Substitutions in an antibody Fv designed against CheY

The target is the chemotaxis protein CheY from Hyphomicrobium. The site covers helices in its C-terminal half, together with neighbouring loops and strands.

Target sequence: MKRCLIADKSEIIRTVARHYLEQAQVEVLEADSADAALALIRDKGTDAVILDWRLPGKTTIEILSALRFGDKAKRPLVIYATTENDPADLSRAFAAGANSYLMKPFDQSSFMESMANAGVAA

Starting Fv: VH: QVQLQQSGPRLVRPSQTLSLTCAISGDSTVFPFQQLSWIRQSPSRGLEWLGRTHMNEYGENKYAVSVESRITVNPDTSRNQFTLQLNSVTPEDTALYYCARTDNIFLKPRREFYWGQGTLVTVSS VL: QSALTQPASVSGSPGQSITISCTGTSSDIGGYGIYHWYQQHPDKAPKVLLYEVSKRASGVSSRFSGSKSGNTASLTISGLQAEDQADYHCQSSGSGGIRVFGGGTKLTVL

Predicted structure:
Amino acid sequence: MKRCLIADKSEIIRTVARHYLEQAQVEVLEADSADAALALIRDKGTDAVILDWRLPGKTTIEILSALRFGDKAKRPLVIYATTENDPADLSRAFAAGANSYLMKPFDQSSFMESMANAGVAA
Amino acid sequence: QVQLQQSGPRLVRPSQTLSLTCAISGDSTVFPFQQLSWIRQSPSRGLEWLGRTHMNEYGENKYAVSVESRITVNPDTSRNQFTLQLNSVTPEDTALYYCARTDNIFLKPRREFYWGQGTLVTVSS
Amino acid sequence: QSALTQPASVSGSPGQSITISCTGTSSDIGGYGIYHWYQQHPDKAPKVLLYEVSKRASGVSSRFSGSKSGNTASLTISGLQAEDQADYHCQSSGSGGIRVFGGGTKLTVL
């Protein structure tokens, strides 16, 4: 079973995303800050991270840089969750090591399309 | 209005590399949200998704397992185009090749989809 | 061999409703629950009709609708018209985020 971390300050977003992932039989971890997210990745490991663009505590670049210092074989797939109103921000996240993206707002089918594009196993 | 125009050779010899280009016109903006795909069609196998990239230099590519050892799809953001390279072709690679673009911009009520005109590539001695 | 099964052909008369099925044959295919439908007229590129199960692409008539149940997606065409005579392809996702097409369905309008 794959494990996915949902790193987002919004409890509502985490609850909805958890529901979609659990229906796809994906184990879910949650964090509401950058430090909590990095700690969970370090201590428990995860196959993928849905990283919100405004996660409190660190910039996207700082979070992605911290992930690069880990063992490459254990480095999670990063799905950058954002709105479409800043294409330059998305480009910077990809340059820093994001692997895929999730557009907000989402419904179940658009969420799962983004998971499929990223290659998160169902 | 967005148009995808394909170019490349129509006859390729076995063991050579098949190279096709898909040029995008009708908008001036390069977005990292665009998915850029190659699909081929033959009578024996129908439609076959080959792989995709994004219009940026950092996104990860995905390829069909059947061709992943031989295929490369690359964007060229400066020319607003993307390419297919398929190495070591055999007659089984003879097909009608399409490029396609999917816009993932959610603010519109519906997503937009664009397809090239198709290029019939024959692999023969 | 496609991991998505469609009937090879279907037929209907003008004004009828018809349904084309698309069933995943492996637990690895369709696990995301996402299906797309394409219409293809002779000598033309495929055109997206429905994406993400039931969402219509721009310019697609409300006569085209989609649904799913379990591992089977359905395309329904109501009020069948002569110009609906075409090939119809479904697409879903497999493990690792690859895409898979069904074998296609030829619709004949009688």

All structures and outcomes here are computed, and experiments might show different effects on binding. Binder residues carry H: for the heavy chain or L: for the light chain, while target residues have no prefix. Numbering is sequential along each chain and follows no antibody scheme. Each variant is compared with its parent, the best design so far.

1. What follows from Y to K at position L:32 with S to P at position L:93? The CDR-L1 tyrosine lies against M115, A116, V120 and A122 and hydrogen-bonds to the V120 backbone, while the serine grazes A116. Predicted affinity decreases sharply. No reliable binding pose emerges, perhaps because lysine suits this nonpolar patch poorly or proline distorts CDR-L3.

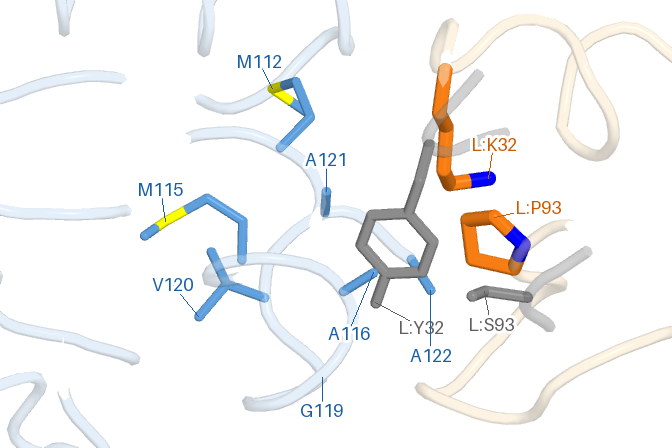
Y to K at L:32 and S to P at L:93 near M115, A116 and V120, with old side chains gray, new ones orange and target residues blue. Only one of the repeated predictions is pictured each time, with dashes for its possible hydrogen bonds; some don't hold up in repeat predictions, and the text doesn't count them.

2. How does G to W at position H:59 fare? This CDR-H2 glycine has no lasting contact with CheY. Predicted binding is much weaker. The complex becomes uncertain, suggesting that the loop needs glycine's flexibility or lacks room for tryptophan.

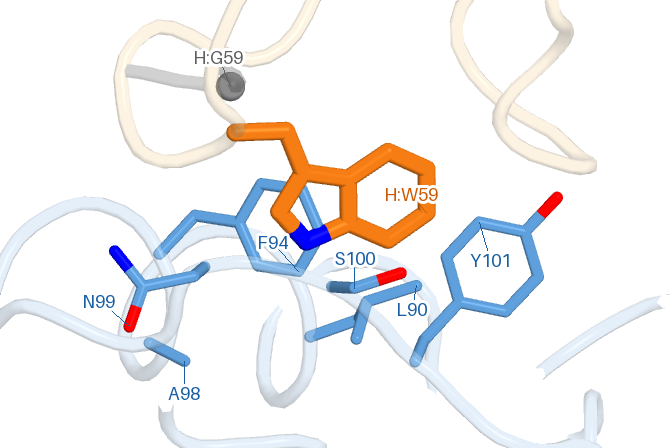
G to W at H:59, overlaid on the parent's pose near F94, N99 and Y101.

3. What does E to S at position L:52 do? The CDR-L2 glutamate touches S109, S110 and E113, close to the negative charges of D107 and E113. The substitution is predicted to be very harmful. The Fv has no dependable placement, so glutamate's contacts may outweigh any repulsion.

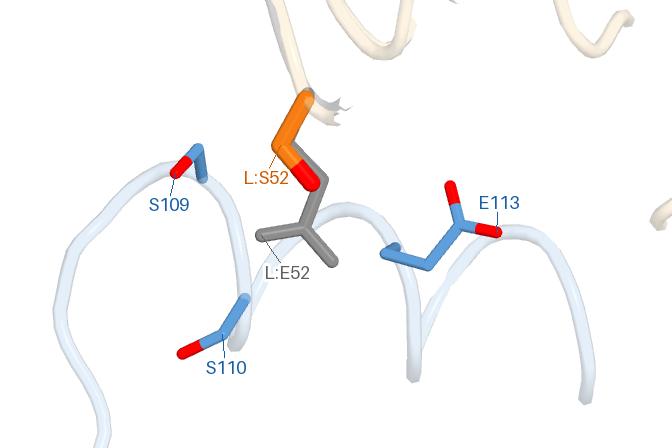
E to S at L:52, overlaid on the parent's pose near S109, S110 and E113.

4. What about F to Y at position H:33 with I to V at position L:34? In CDR-H1 the phenylalanine meets L90 and Y101, and in CDR-L1 the isoleucine meets M112 and E113. Predicted affinity is much higher, and this variant becomes the parent. Tyrosine rests against F94 and Y101, while valine keeps isoleucine's partners and adds S109. Elsewhere, H:Y58 leaves F94, and the charge of L:E52 no longer lies close to E113. The Fv may seat more comfortably, though neither substitution can be credited alone.

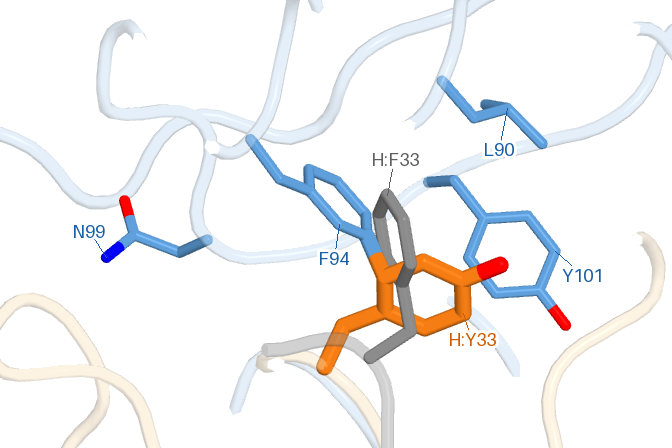
F to Y at H:33 near L90, F94 and Y101, with the old binder overlaid on the new pose.

5. What comes of Y to K at position H:58 with S to A at position L:95? The tyrosine touches R68 and G97, and its backbone hydrogen-bonds to N99; the serine has no regular partner. Predicted affinity is far lower. Lysine only skims F94, G97 and A98, and alanine brushes A122. Losing the tyrosine's contacts is a plausible cause, even though L:Y32 gains A121.

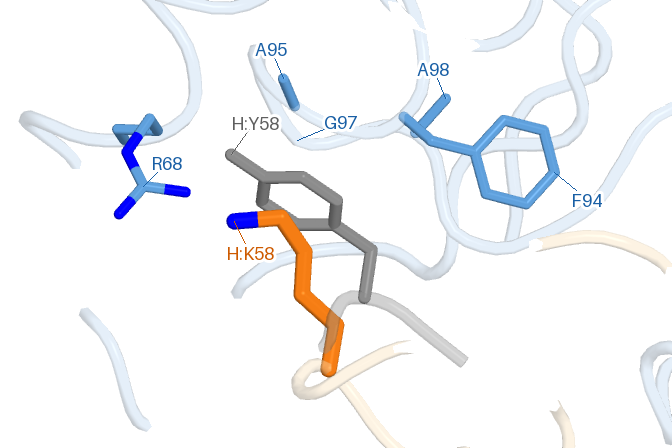
Y to K at H:58 near R68, F94 and G97, with the old binder overlaid on the new pose.

6. Does F to D at position H:31 matter? In the parent, this CDR-H1 ring only brushes S91. Predicted binding is weaker. Aspartate finds no stable partner, although H:Y58 gains F94, H:F106 gains L90 and L:Y32 gains A121. These contacts do not explain the result.

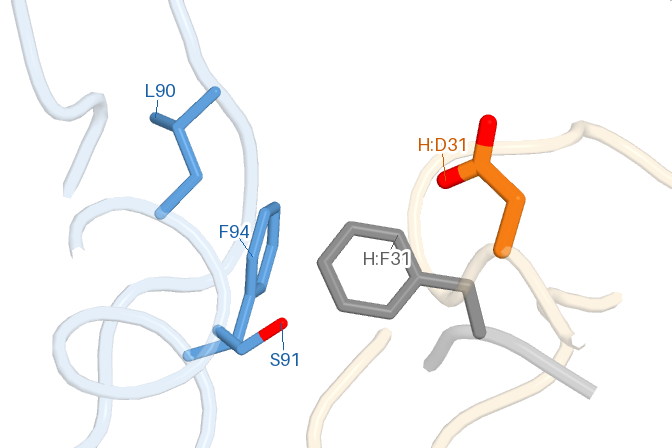
F to D at H:31 near L90, S91 and F94.

7. What happens with V to D at position L:34 and V to L at position L:53? The first valine sits against S109, M112 and E113, and the second grazes S109. Predicted affinity decreases greatly. No clear pose is found; aspartate may be repelled by E113, but leucine could also contribute.

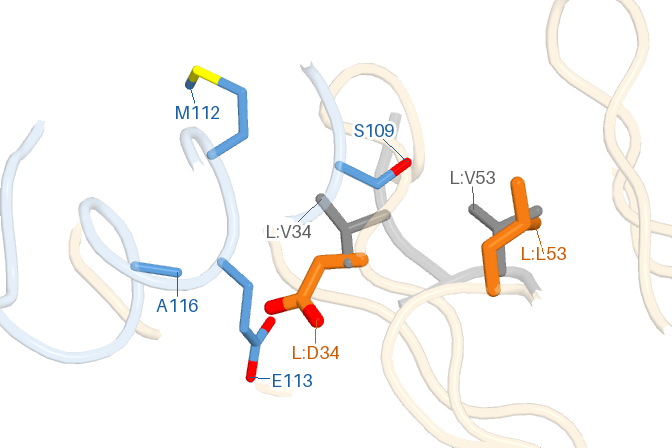
V to D at L:34 and V to L at L:53, overlaid on the parent's pose near S109, M112 and E113.

8. How do V to T at position L:34 and K to T at position L:55 compare with the parent? Valine contacts S109, M112 and E113, while lysine lightly touches S110. Together they are predicted to be very harmful. The pose is uncertain. Added polarity beside M112 or lost positive charge near an acidic surface could be responsible.

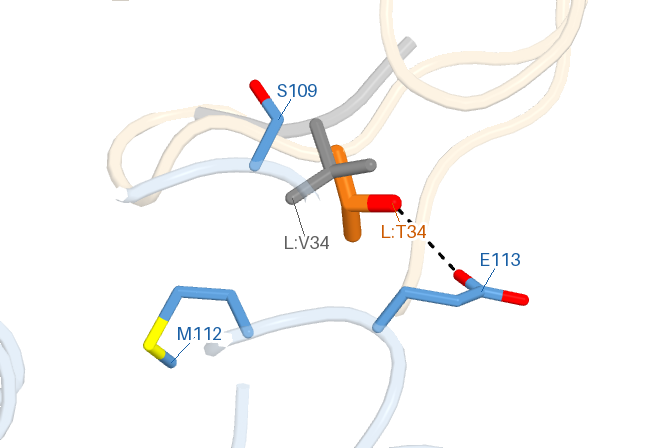
V to T at L:34 near S109, M112 and E113.

9. What results from G to Y at position L:31 with R to L at position L:99? Glycine has no persistent contact, but the CDR-L3 arginine forms a salt bridge with E113 and a hydrogen bond to N117. Predicted binding is far weaker. Leucine makes neither interaction, and tyrosine just reaches A122. The lost polar links probably matter more than a new contact between H:F106 and L90.

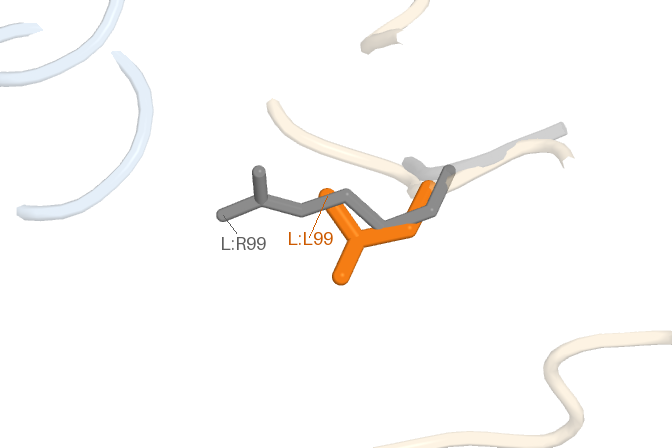
R to L at L:99, with the old binder overlaid on the new pose and no target residue close enough to draw.

10. What is the effect of G to P at position L:97? This CDR-L3 glycine skims A116 and G119. Predicted affinity decreases. Proline settles against G119, but L:Y32 trades M115, A116 and its V120 hydrogen bond for Q23. Stiffening one loop seems to displace its neighbour.

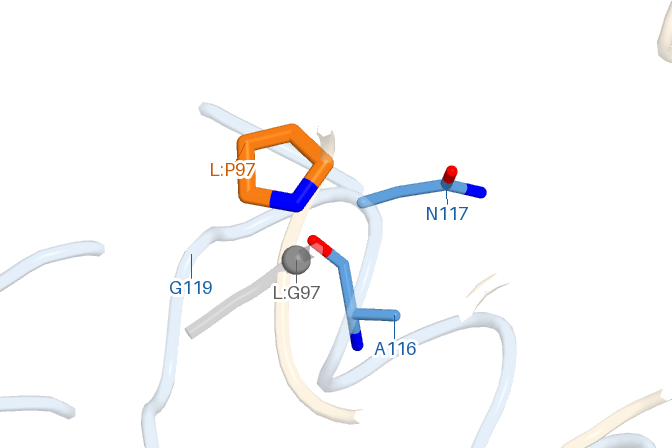
G to P at L:97 near A116, N117 and G119.

11. How does Y to I at position H:33 turn out? The tyrosine lies against F94 and Y101. The substitution is predicted to be harmful. Isoleucine keeps both partners, so the contacts alone give no explanation, though a flat ring may fit these aromatic neighbours better.

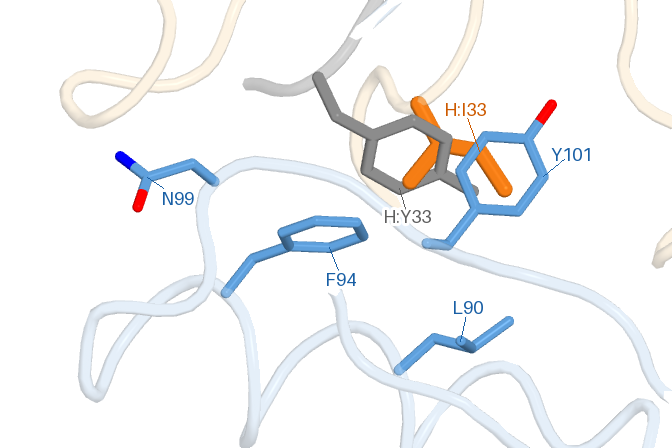
Y to I at H:33 near F94 and Y101.

12. What about V to L at position L:34? Valine touches S109, M112 and E113. Predicted affinity is much lower. The Fv cannot be placed reliably, suggesting that leucine's length and branching fit poorly even though it is nonpolar.

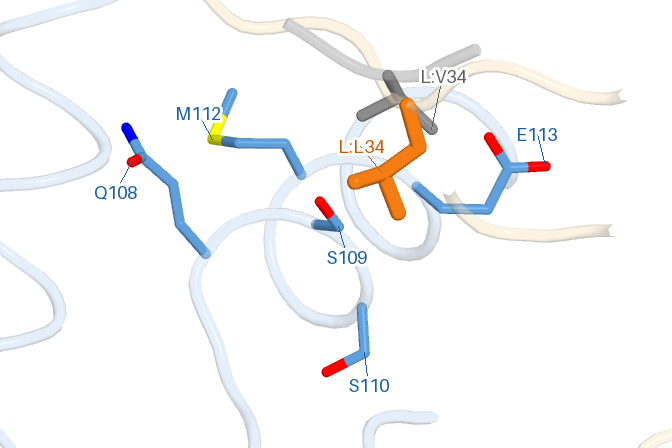
V to L at L:34, overlaid on the parent's pose near S109, M112 and E113.

13. What do E to A at position L:52 and R to F at position L:99 do? Glutamate meets S110 and E113, while arginine pairs with E113 and hydrogen-bonds to N117. Predicted binding becomes much weaker. No convincing pose remains, plausibly because both substitutions remove partners of E113.

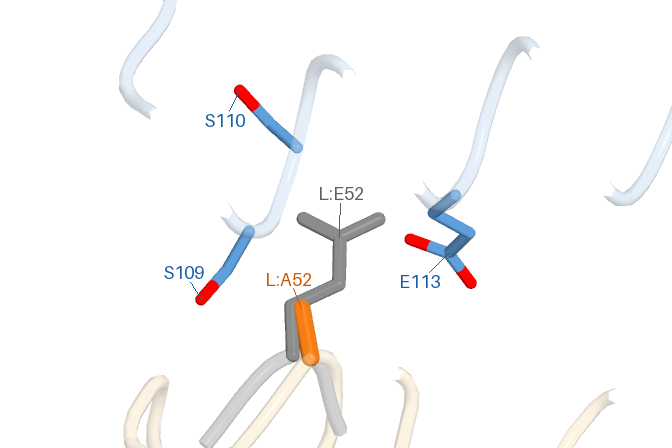
E to A at L:52 near S109, S110 and E113.

14. How does Y to F at position L:32 fare? Tyrosine covers M112, M115 and A116 and hydrogen-bonds to the V120 backbone. Predicted affinity increases, making this the new parent. Phenylalanine gives up the hydrogen bond but keeps the other contacts and adds A24. This nonpolar patch appears to favor the ring without its hydroxyl.

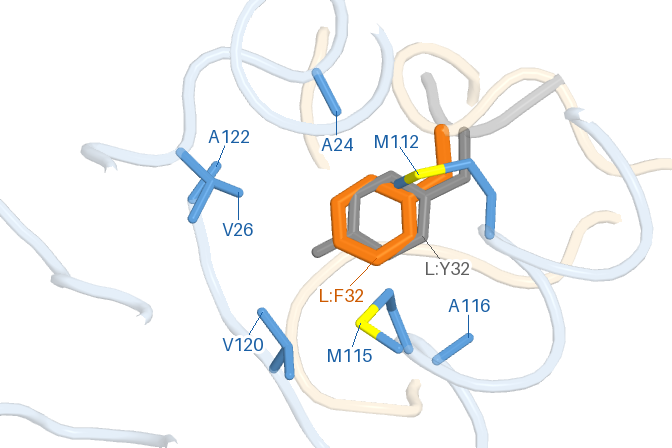
Y to F at L:32 near A24, M112, M115 and A116.

15. What follows from V to I at position L:34 with E to D at position L:52? Valine touches M112 and E113, and glutamate lies along S109, S110 and E113. Predicted affinity decreases steeply. Isoleucine keeps valine's partners, while aspartate hydrogen-bonds through its backbone to S109 and has its charge near E113. Repulsion and lost packing are likely costs, to which either substitution could contribute.

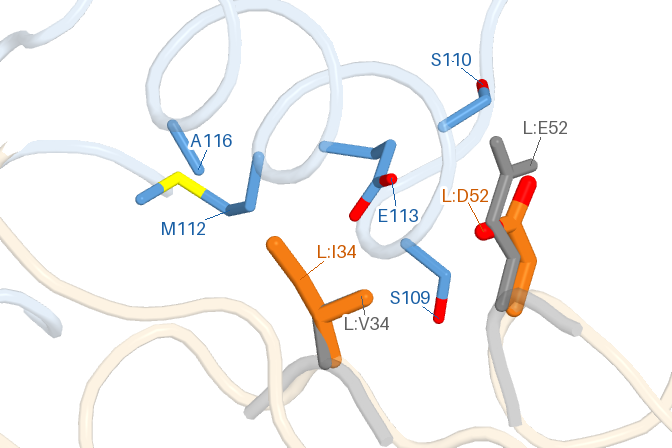
E to D at L:52 and V to I at L:34 near S109, M112 and E113.

16. What happens with F to H at position H:106 and V to H at position L:34? The CDR-H3 phenylalanine rests on D86, P87 and L90, and the valine on M112 and E113. This pair is predicted to be highly harmful. The binding arrangement is unresolved; histidine may be too polar at either site or too bulky at L:34.

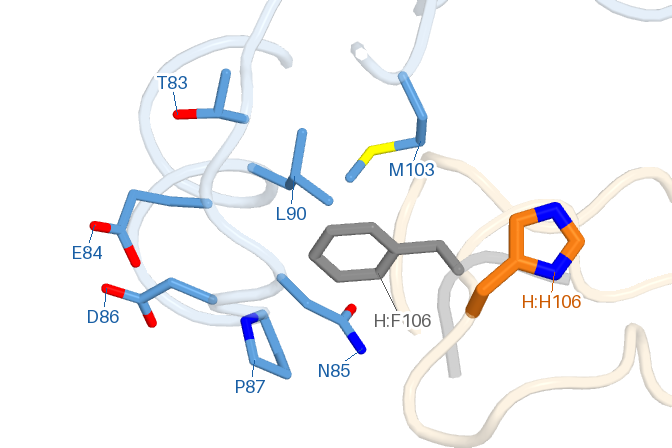
F to H at H:106 near D86, P87 and L90.

17. What comes of R to H at position H:52 with F to V at position L:32? The CDR-H2 arginine hydrogen-bonds to the N117 backbone, and phenylalanine spans A24, M112, M115 and A116. Predicted binding is far weaker. Histidine has no lasting contact, and valine keeps only M112. H:N104 also loses Y101 and L:E52 loses E113, although L:G97 gains a backbone hydrogen bond with A116. Both replacements are probably too short to fill their sites.

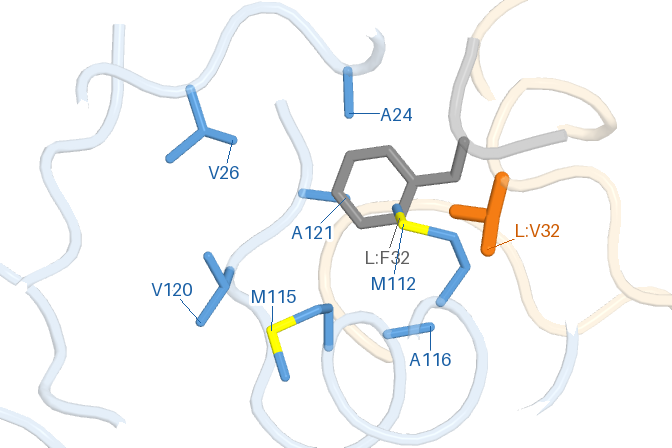
F to V at L:32 near A24, M112, M115 and A116.

The best design is variant 14, with much stronger predicted binding than the start. It carries F to Y at position H:33, I to V at position L:34 and Y to F at position L:32.

Final Fv: VH: QVQLQQSGPRLVRPSQTLSLTCAISGDSTVFPYQQLSWIRQSPSRGLEWLGRTHMNEYGENKYAVSVESRITVNPDTSRNQFTLQLNSVTPEDTALYYCARTDNIFLKPRREFYWGQGTLVTVSS VL: QSALTQPASVSGSPGQSITISCTGTSSDIGGFGVYHWYQQHPDKAPKVLLYEVSKRASGVSSRFSGSKSGNTASLTISGLQAEDQADYHCQSSGSGGIRVFGGGTKLTVL

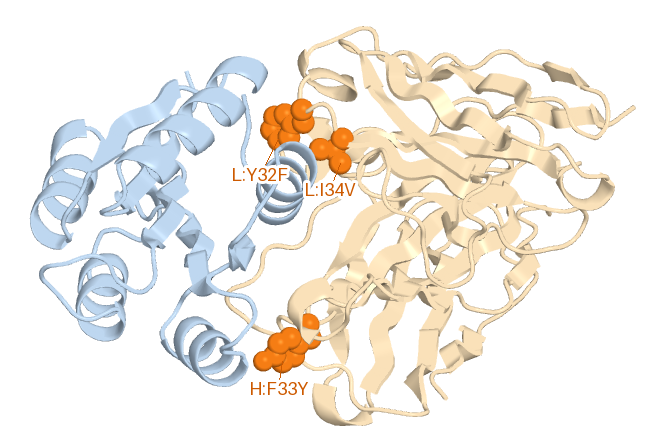
The final complex, with CheY pale blue, the binder pale orange and side chains that differ from the start as orange spheres.

The predictions favor a close nonpolar fit against the helix bearing M112, with phenylalanine at L:32 and compact valine at L:34. Beside it they favor a polar network: L:R99 pairs with E113 and reaches N117, L:H36 and L:S93 hydrogen-bond to E113, H:R52 holds the N117 backbone, and L:K55 pairs with D107. Glutamate is preferred at L:52 despite its acidic neighbours.

On the heavy chain, they favor aromatic residues at H:31 and H:33, although neither is a main contact in the final model. There, H:P32 meets F94, H:Y58 meets G97 and N99, H:N104 hydrogen-bonds to Y101, and H:F106 covers D86, P87 and L90. Some of these positions, like several in the polar network, are untested or changed only in pairs, so their individual worth is uncertain.

The predictions argue against replacing the loop glycines H:G59 and L:G97 with bulky or rigid residues, shortening L:E52, removing the interface rings or arginines, and putting a larger or polar side chain at L:34.